Engineer: The target is an NAD(FAD)-dependent dehydrogenase from Bacillota, possibly just one domain, and the binder is a nanobody.

Target: MTKERKLTCIVCPVGCGIKLTYDADRREILSVTGNQCKRGAAYAADEVFAPKRVLTTTVRVEDGFLPVVPVRTAQPIPKEKIWDALKELAALQIKAPVAYHQVICPDVAGTGVAVIAERPLPAETEEKAG

Starting nanobody: QVQLVESGGGSVQAGGSLRLSCAASGVTDNIDAEGWFRQAPGKQREFVAAIEIDDGKPYYADSVKGRFTITRDNAKNTMYLQMDSLKPEDTAVYYCNALWLDSSGGYHPYWGQGTQVTVSS

Here is the predicted structure of the unmutated complex.
Amino acid sequence: MTKERKLTCIVCPVGCGIKLTYDADRREILSVTGNQCKRGAAYAADEVFAPKRVLTTTVRVEDGFLPVVPVRTAQPIPKEKIWDALKELAALQIKAPVAYHQVICPDVAGTGVAVIAERPLPAETEEKAG
Amino acid sequence: QVQLVESGGGSVQAGGSLRLSCAASGVTDNIDAEGWFRQAPGKQREFVAAIEIDDGKPYYADSVKGRFTITRDNAKNTMYLQMDSLKPEDTAVYYCNALWLDSSGGYHPYWGQGTQVTVSS
């Protein structure tokens, strides 16, 4: 079945508007227009047939200045793995302090991709009880 | 900013049916996919089903395949979960989820407050 799709290419600074046609059953690109960089056709094929996304969320932190720290996948992961990644990260609780780019999970959802902290998070300052 | 409101939960006998709804509001144009998770008492939240906004492609957990059907009315920004042949093990709080796609290709999840489904034997 032949389908058409419009994409904005993100592999170069120009941000080309790409129009492509493809055979969904054969998983085959039939035409690509609008790309100005050599990698535009490969980008279009990946987005249609094997889309990947960065997941940005929070993870619970014990004894932190704040109760959560923002995290992200270090690289894009397959779109179909996002749901497994959300489940895994929602079950985690880590201890403060958290360093910038600290590895929270080294292999999220079996993807081989780490989840890292996007900001440092210091430990909660203890105050002496009277 | 996206808000999600679930409805349609309730109690039903085993073998019965329920239909859950999740209405999305706010900055909804960037929602790329939506889904359902559930959490039973004393258990971790688990994936149930998801749907891609653009082409309506559904995904199901093995435990619900053939019994649950996910659909979306894009004009109403409302996702539905038709749950048939319900079993007591389907008892849980059901949460809707939306994956908001930023301009850099990153997903930001948003969650609803949850709706209770109870299936009696």
């Amino acid at each position: 079945m032949t389908k058409e799709r419009k994409l904005t290419c993100i592999v170069c600074p120009v941000g080309c508007g790409i129009k492509l046609t493809y055979d969904a059953d054969r998983r085959e690109i039939l035409s690509v227009t609008g790309n100005q960089c050599k990698r535009g056709a490969a980008y279009a094929a990946d987005e249609v047939f094997a889309p990947k996304r960065v997941l940005t969320t929070t993870v619970r932190v014990e004894d932190g200045f704040l109760p959560v720290v923002p995290v992200r996948t270090a690289q894009p992961i397959p779109k179909e793995k996002i749901w497994d990644a959300l489940k895994e990260l929602a079950a985690l609780q880590i201890k403060a302090p958290v360093a910038y780019h600290q590895v929270i999970c080294p292999d999220v959802a079996g993807t081989g991709v780490a989840v890292i902290a996007e900001r440092p998070l210091p430990a909660e300052t203890e105050e002496k009880a009277g | 900013q996206v808000q999600l409101v679930e409805s349609g939960g309730g109690s039903v006998q085993a073998g019965g049916s329920l239909r859950l709804s999740c209405a999305a509001s706010g900055v909804t144009d960037n929602i790329d996919a939506e889904g359902w998770f559930r959490q039973a008492p004393g258990k971790q939240r688990e994936f149930v089903a998801a749907i891609e906004i653009d082409d309506g492609k559904p995904y199901y957990a093995d435990s619900v395949k053939g019994r649950f059907t996910i659909t979306r009315d894009n004009a109403k920004n409302t996702m539905y979960l038709q749950m048939d042949s319900l079993k007591p093990e389907d008892t849980a709080v059901y949460y809707c989820n939306a994956l908001w796609l930023d301009s850099s290709g990153g997903y930001h999840p948003y969650w609803g407050q949850g709706t209770q489904v109870t299936v009696s034997s």

What is the site like?

Analyst: It spans the target's R53 to T57, running from loop into strand, and a helix bearing K79, I82, W83 and L86. Numbering is sequential along each chain, with no antibody scheme. All structures and binding effects here are computed, not measured, and may be mistaken.

Engineer: Each step alters the template, the best nanobody so far. First is Y107S in CDR3. The tyrosine lies against target R53, L55, K79 and I82, and its backbone hydrogen-bonds to V54 and T56.

Analyst: By the model, binding is about as likely as before. No reliable pose emerges to explain that, and the template stays.

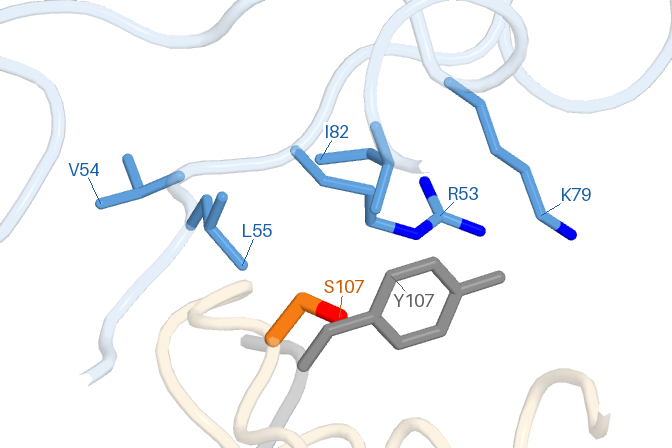
Y107S beside target R53, L55, K79 and I82, with the old side chain gray, the new one orange and the target blue. Only one of the repeated predictions is pictured each time, with dashes for its possible hydrogen bonds; the text goes by what most predictions agree on, which may be fewer bonds.

Engineer: What about Y107L with G35N, where the CDR1 glycine grazes target W83?

Analyst: The pair is less likely to bind. Its placement is uncertain, and neither swap can be singled out.

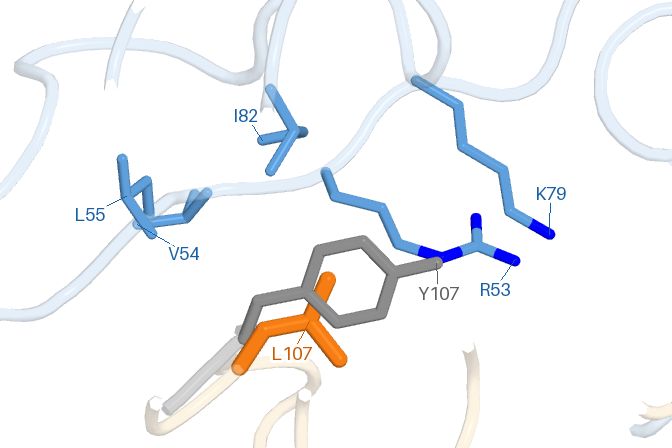
Y107L laid onto the template's pose, near target R53, L55, K79 and I82.

Engineer: And G35Y alone, at that same spot by target W83?

Analyst: Predicted binding falls, with no dependable pose. There may be little room for a side chain here.

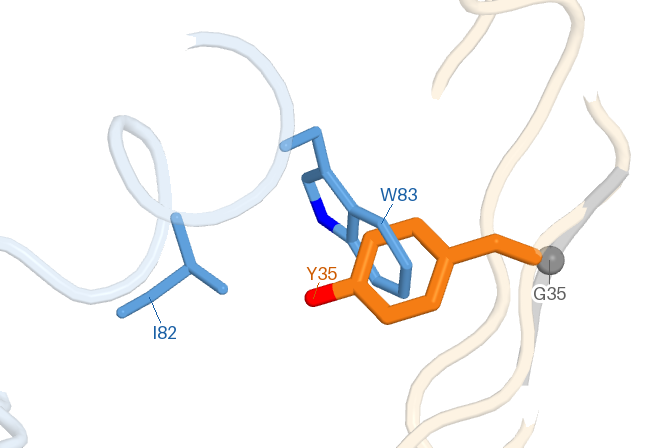
G35Y laid onto the template's pose, near target I82 and W83.

Engineer: Next come G105E and P109Y in CDR3. The glycine bonds backbone to backbone with target V54, and the proline rests on T57 and L86.

Analyst: The model makes binding less likely. Without a trustworthy structure, either swap could be responsible.

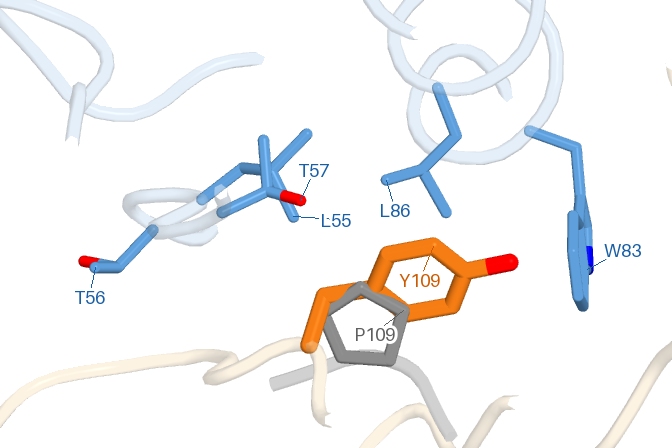
P109Y beside target T56, T57, W83 and L86.

Engineer: E34M replaces a CDR1 glutamate that only brushes target W83.

Analyst: The odds of binding hardly move. Methionine brushes W83 too, suggesting a peripheral position. The nanobody's Q44 gains a hydrogen bond to target A91, while its D32 loses a salt bridge to target R53. The swap isn't kept.

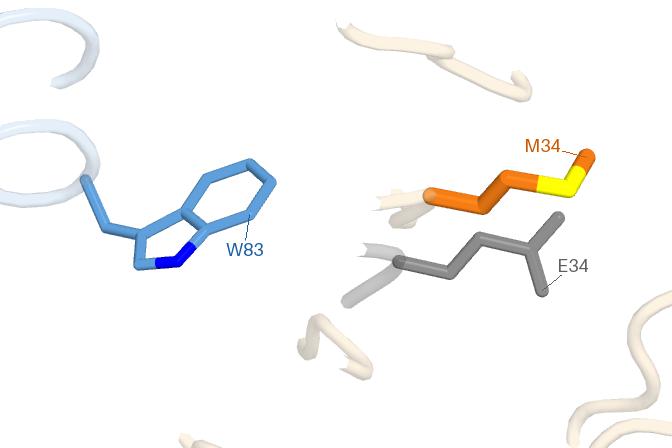
E34M beside target W83.

Engineer: G105S and Y107F change two residues whose backbones bond to target V54.

Analyst: Together they are less likely to bind. Phenylalanine keeps the ring and drops the hydroxyl, but with two swaps and no clear pose, the cause is open.

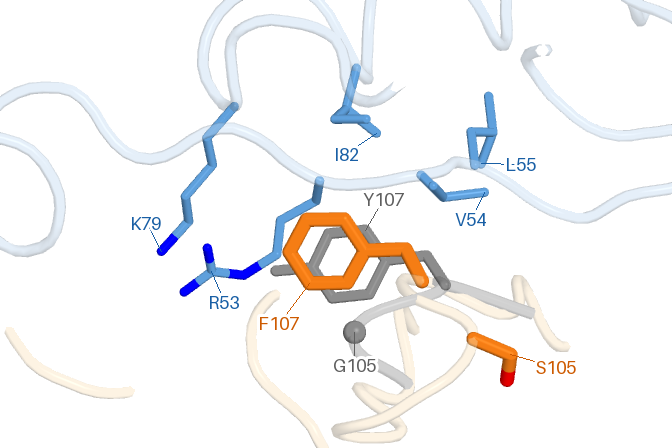
Y107F and G105S near target R53, V54, L55 and I82.

Engineer: How about D32W with G106Y? The CDR1 aspartate forms salt bridges with target R53 and K79, and the CDR3 glycine just reaches V54.

Analyst: Binding becomes less likely, and the model can't settle on a pose. Losing the negative charge may contribute, though neither swap is isolated.

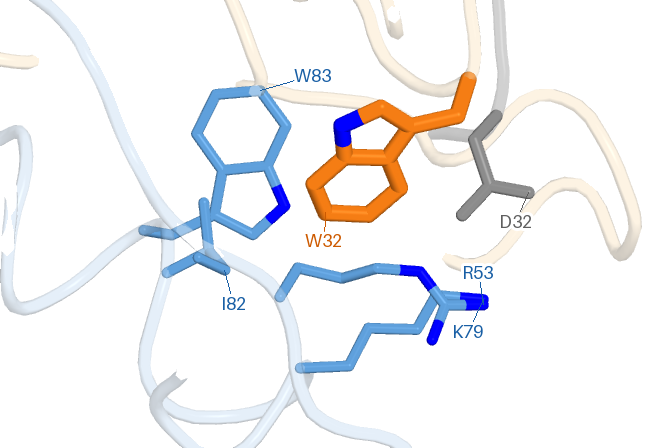
D32W beside target R53, K79, I82 and W83.

Engineer: Y107A removes the ring lying on target R53, L55, K79 and I82.

Analyst: Predicted binding is about level, so the template stands. Alanine loses that packing but keeps the backbone bonds to target V54 and T56, which may suffice in this design.

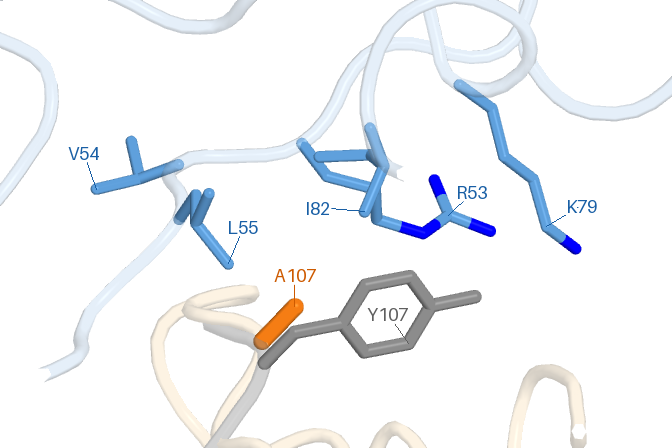
Y107A beside target R53, V54, L55 and I82.

Engineer: What does D32T do alone, given the aspartate's bridges to target R53 and K79?

Analyst: It lowers the predicted chance of binding and leaves the pose unresolved. Neutral threonine can't form salt bridges, which this template may rely on.

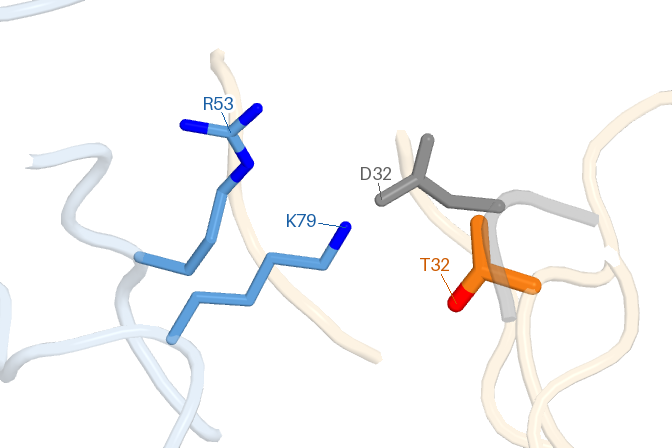
D32T beside target R53 and K79.

Engineer: L101G takes away a CDR3 leucine that scarcely meets target R53.

Analyst: That variant is less likely to bind and has no convincing pose. So faint a contact doesn't explain it; perhaps glycine loosens the loop.

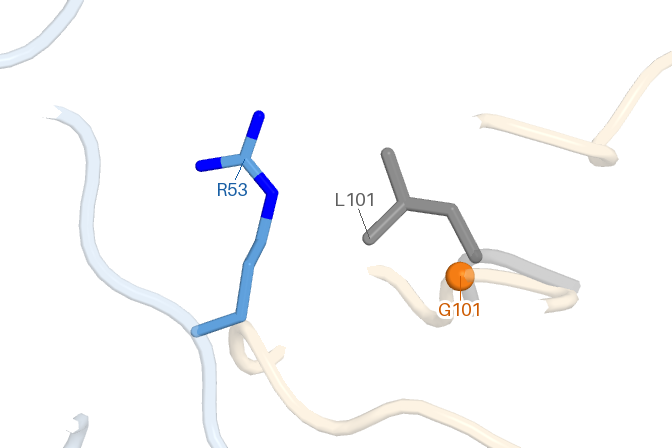
L101G laid onto the template's pose, near target R53.

Engineer: Now G35L with Y107G, one next to target W83, the other spanning R53, L55, K79 and I82.

Analyst: The model finds binding less likely, with no firm placement. Crowding at 35 would fit the other swaps there, but a more flexible CDR3 could also contribute.

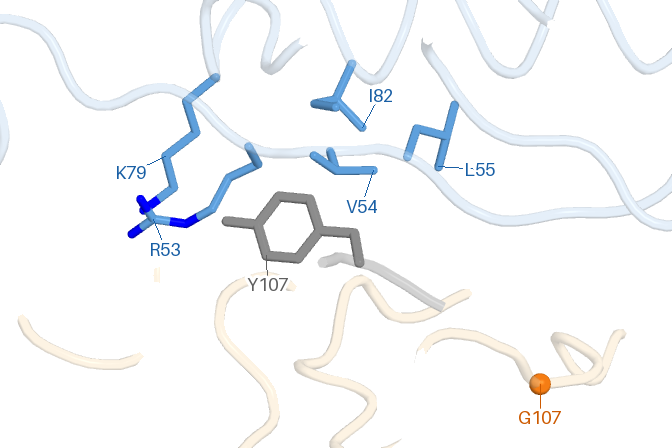
Y107G laid onto the template's pose, near target R53, L55, K79 and I82.

Engineer: G106W puts tryptophan where glycine has only a light contact with target V54.

Analyst: This is more likely to bind, by the model, and becomes the template. The indole lies against target V54, T56 and R72, probably covering surface that glycine leaves bare.

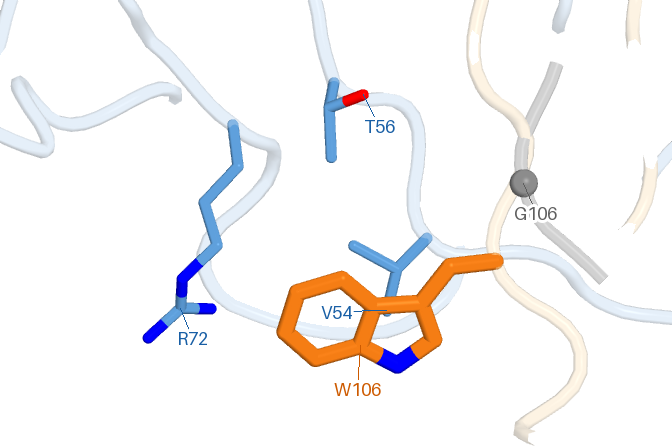
G106W beside target V54, T56 and R72.

Engineer: Then Y59W with G105L. In this template the CDR2 tyrosine sits on target W83, and the glycine skims I10, R53 and V54.

Analyst: Binding grows more likely, so both carry forward. Leucine nestles against target I10 and Y43, while tryptophan merely grazes E80. The added nonpolar packing is a plausible reason, but the credit belongs to the pair.

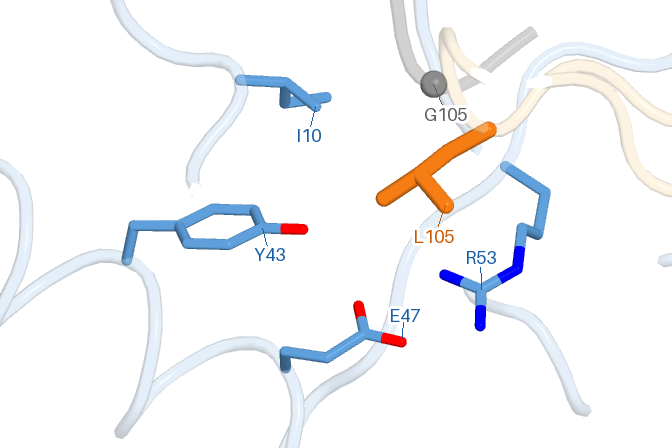
G105L beside target I10, Y43, E47 and R53.

Engineer: And Y107T? The tyrosine now covers target R53, L55 and I82, with backbone bonds to V54 and T56.

Analyst: It is far less likely to bind. Threonine retains the backbone pairing but packs only against L55. Since serine and alanine are tolerated in the starting design, the ring may matter more in this template, or threonine's branched shape may fit poorly.

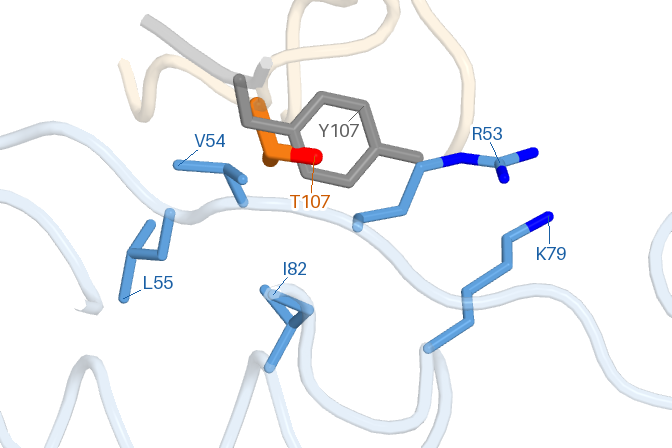
Y107T beside target R53, V54, L55 and I82.

Engineer: P109N replaces the proline, which here leans on target T56 and T57.

Analyst: The model rates it far more likely to bind, making it the new template. Asparagine pairs its backbone with target T56, hydrogen-bonds to T57 and packs against T57 and L86. Proline has no backbone NH, so replacing it probably extends the strand pairing. The gain comes even though the nanobody's D32 and E52 lose salt bridges to target K79, and its R45 nears the like-charged target R60.

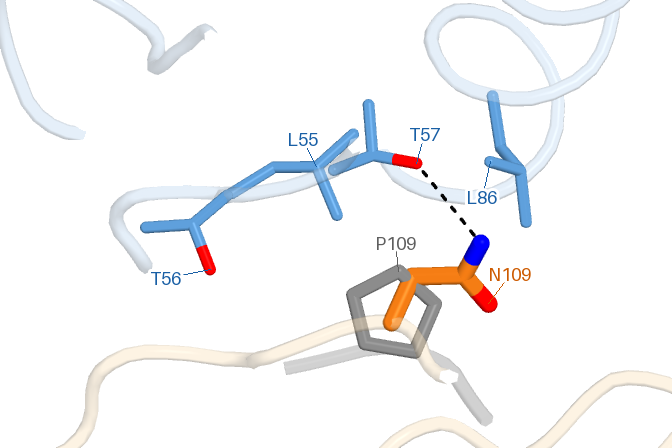
P109N beside target L55, T56, T57 and L86.

Engineer: A33V enlarges a CDR1 alanine that rests on target W83.

Analyst: Binding is about equally likely. Valine rests on W83 as well, and contacts gained elsewhere seem to offset those lost. Alanine stays.

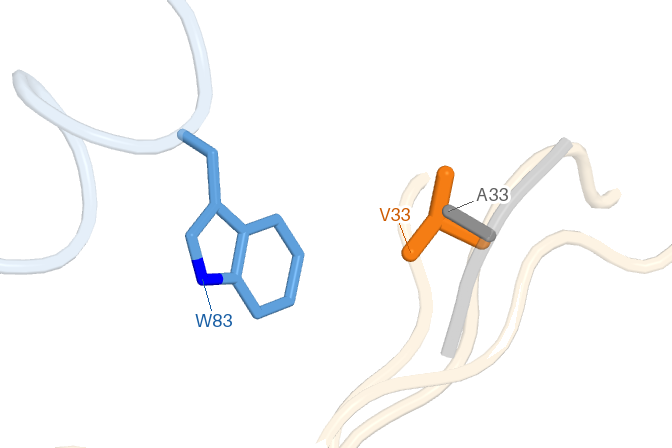
A33V beside target W83.

Engineer: What of S103G with L105H? The CDR3 serine hardly touches target I10, and the leucine now fits against I10, Y43 and R53.

Analyst: The prediction is much the same, so neither is adopted. Glycine remains marginal, while histidine keeps the R53 contact and hydrogen-bonds to Y43, perhaps compensating for lost packing.

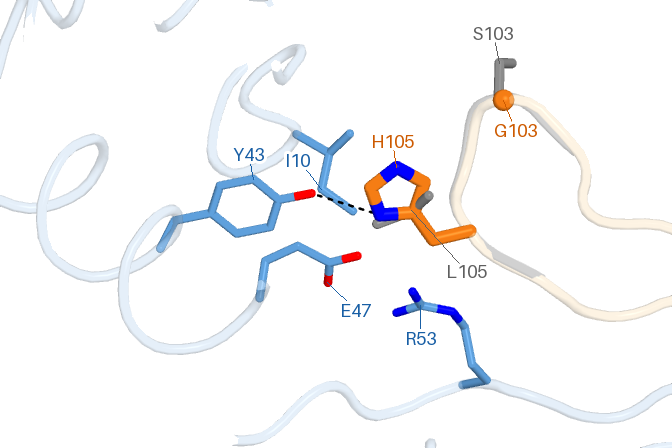
L105H and S103G near target I10, Y43 and R53.

Engineer: Take Y107R with N109S. The tyrosine contacts target R53, L55, K79 and I82, and the asparagine engages T56, T57 and L86.

Analyst: These leave the nanobody less likely to bind. Backbone pairing survives, but arginine gives up L55 and K79, and serine gives up L86. Thinner packing, or positive charge near target R53, could be the cause; the swaps can't be separated.

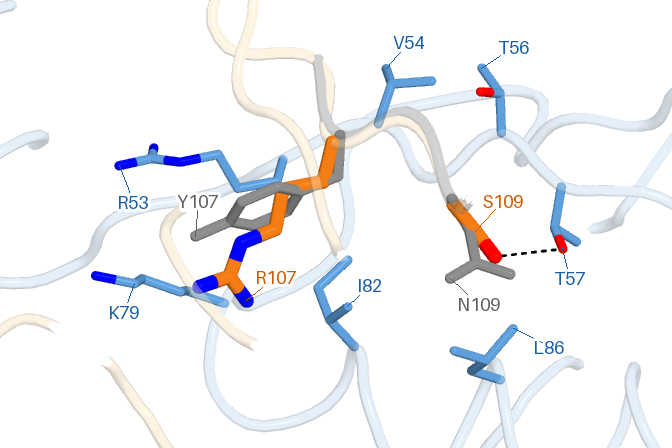
Y107R and N109S near target R53, T56, T57, I82 and L86.

Engineer: Which design comes out best overall?

Analyst: The one carrying Y59W, G105L, G106W and P109N. By the model it is far more likely to bind than the start, with a confidently predicted interface.

Its sequence: QVQLVESGGGSVQAGGSLRLSCAASGVTDNIDAEGWFRQAPGKQREFVAAIEIDDGKPWYADSVKGRFTITRDNAKNTMYLQMDSLKPEDTAVYYCNALWLDSSLWYHNYWGQGTQVTVSS

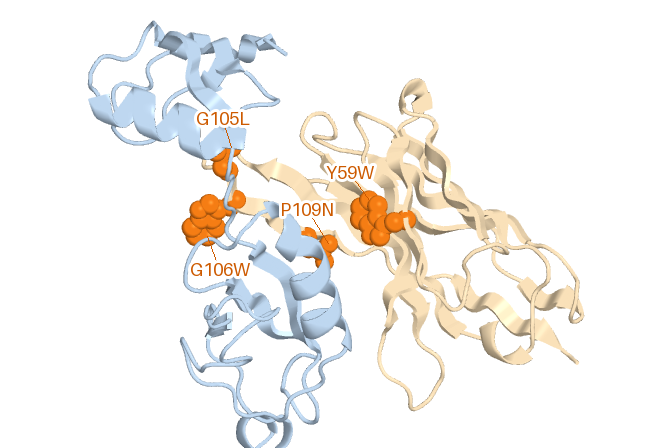
The final complex, with the target pale blue, the nanobody pale orange and side chains that differ from the start as orange spheres.

Engineer: So what does this target want from a binder?

Analyst: The predictions favor a CDR3 that pairs its backbone with target V54 and T56 through positions 107 and 109. At 109 they prefer asparagine, which also bonds to target T57, over proline. They favor tryptophan at 106 against target V54, T56 and R72, and tyrosine at 107 across R53, L55, K79 and I82. Leucine suits 105, by target I10 and Y43, though histidine appears acceptable.

On the helix, they favor a largely nonpolar surface around target W83, supplied by the nanobody's A33, F37, F47, A50, W59 and L99. They argue against bulk at 35, glycine at 101, threonine at 107, and giving up the aspartate at 32, although its salt bridges are absent from the final model.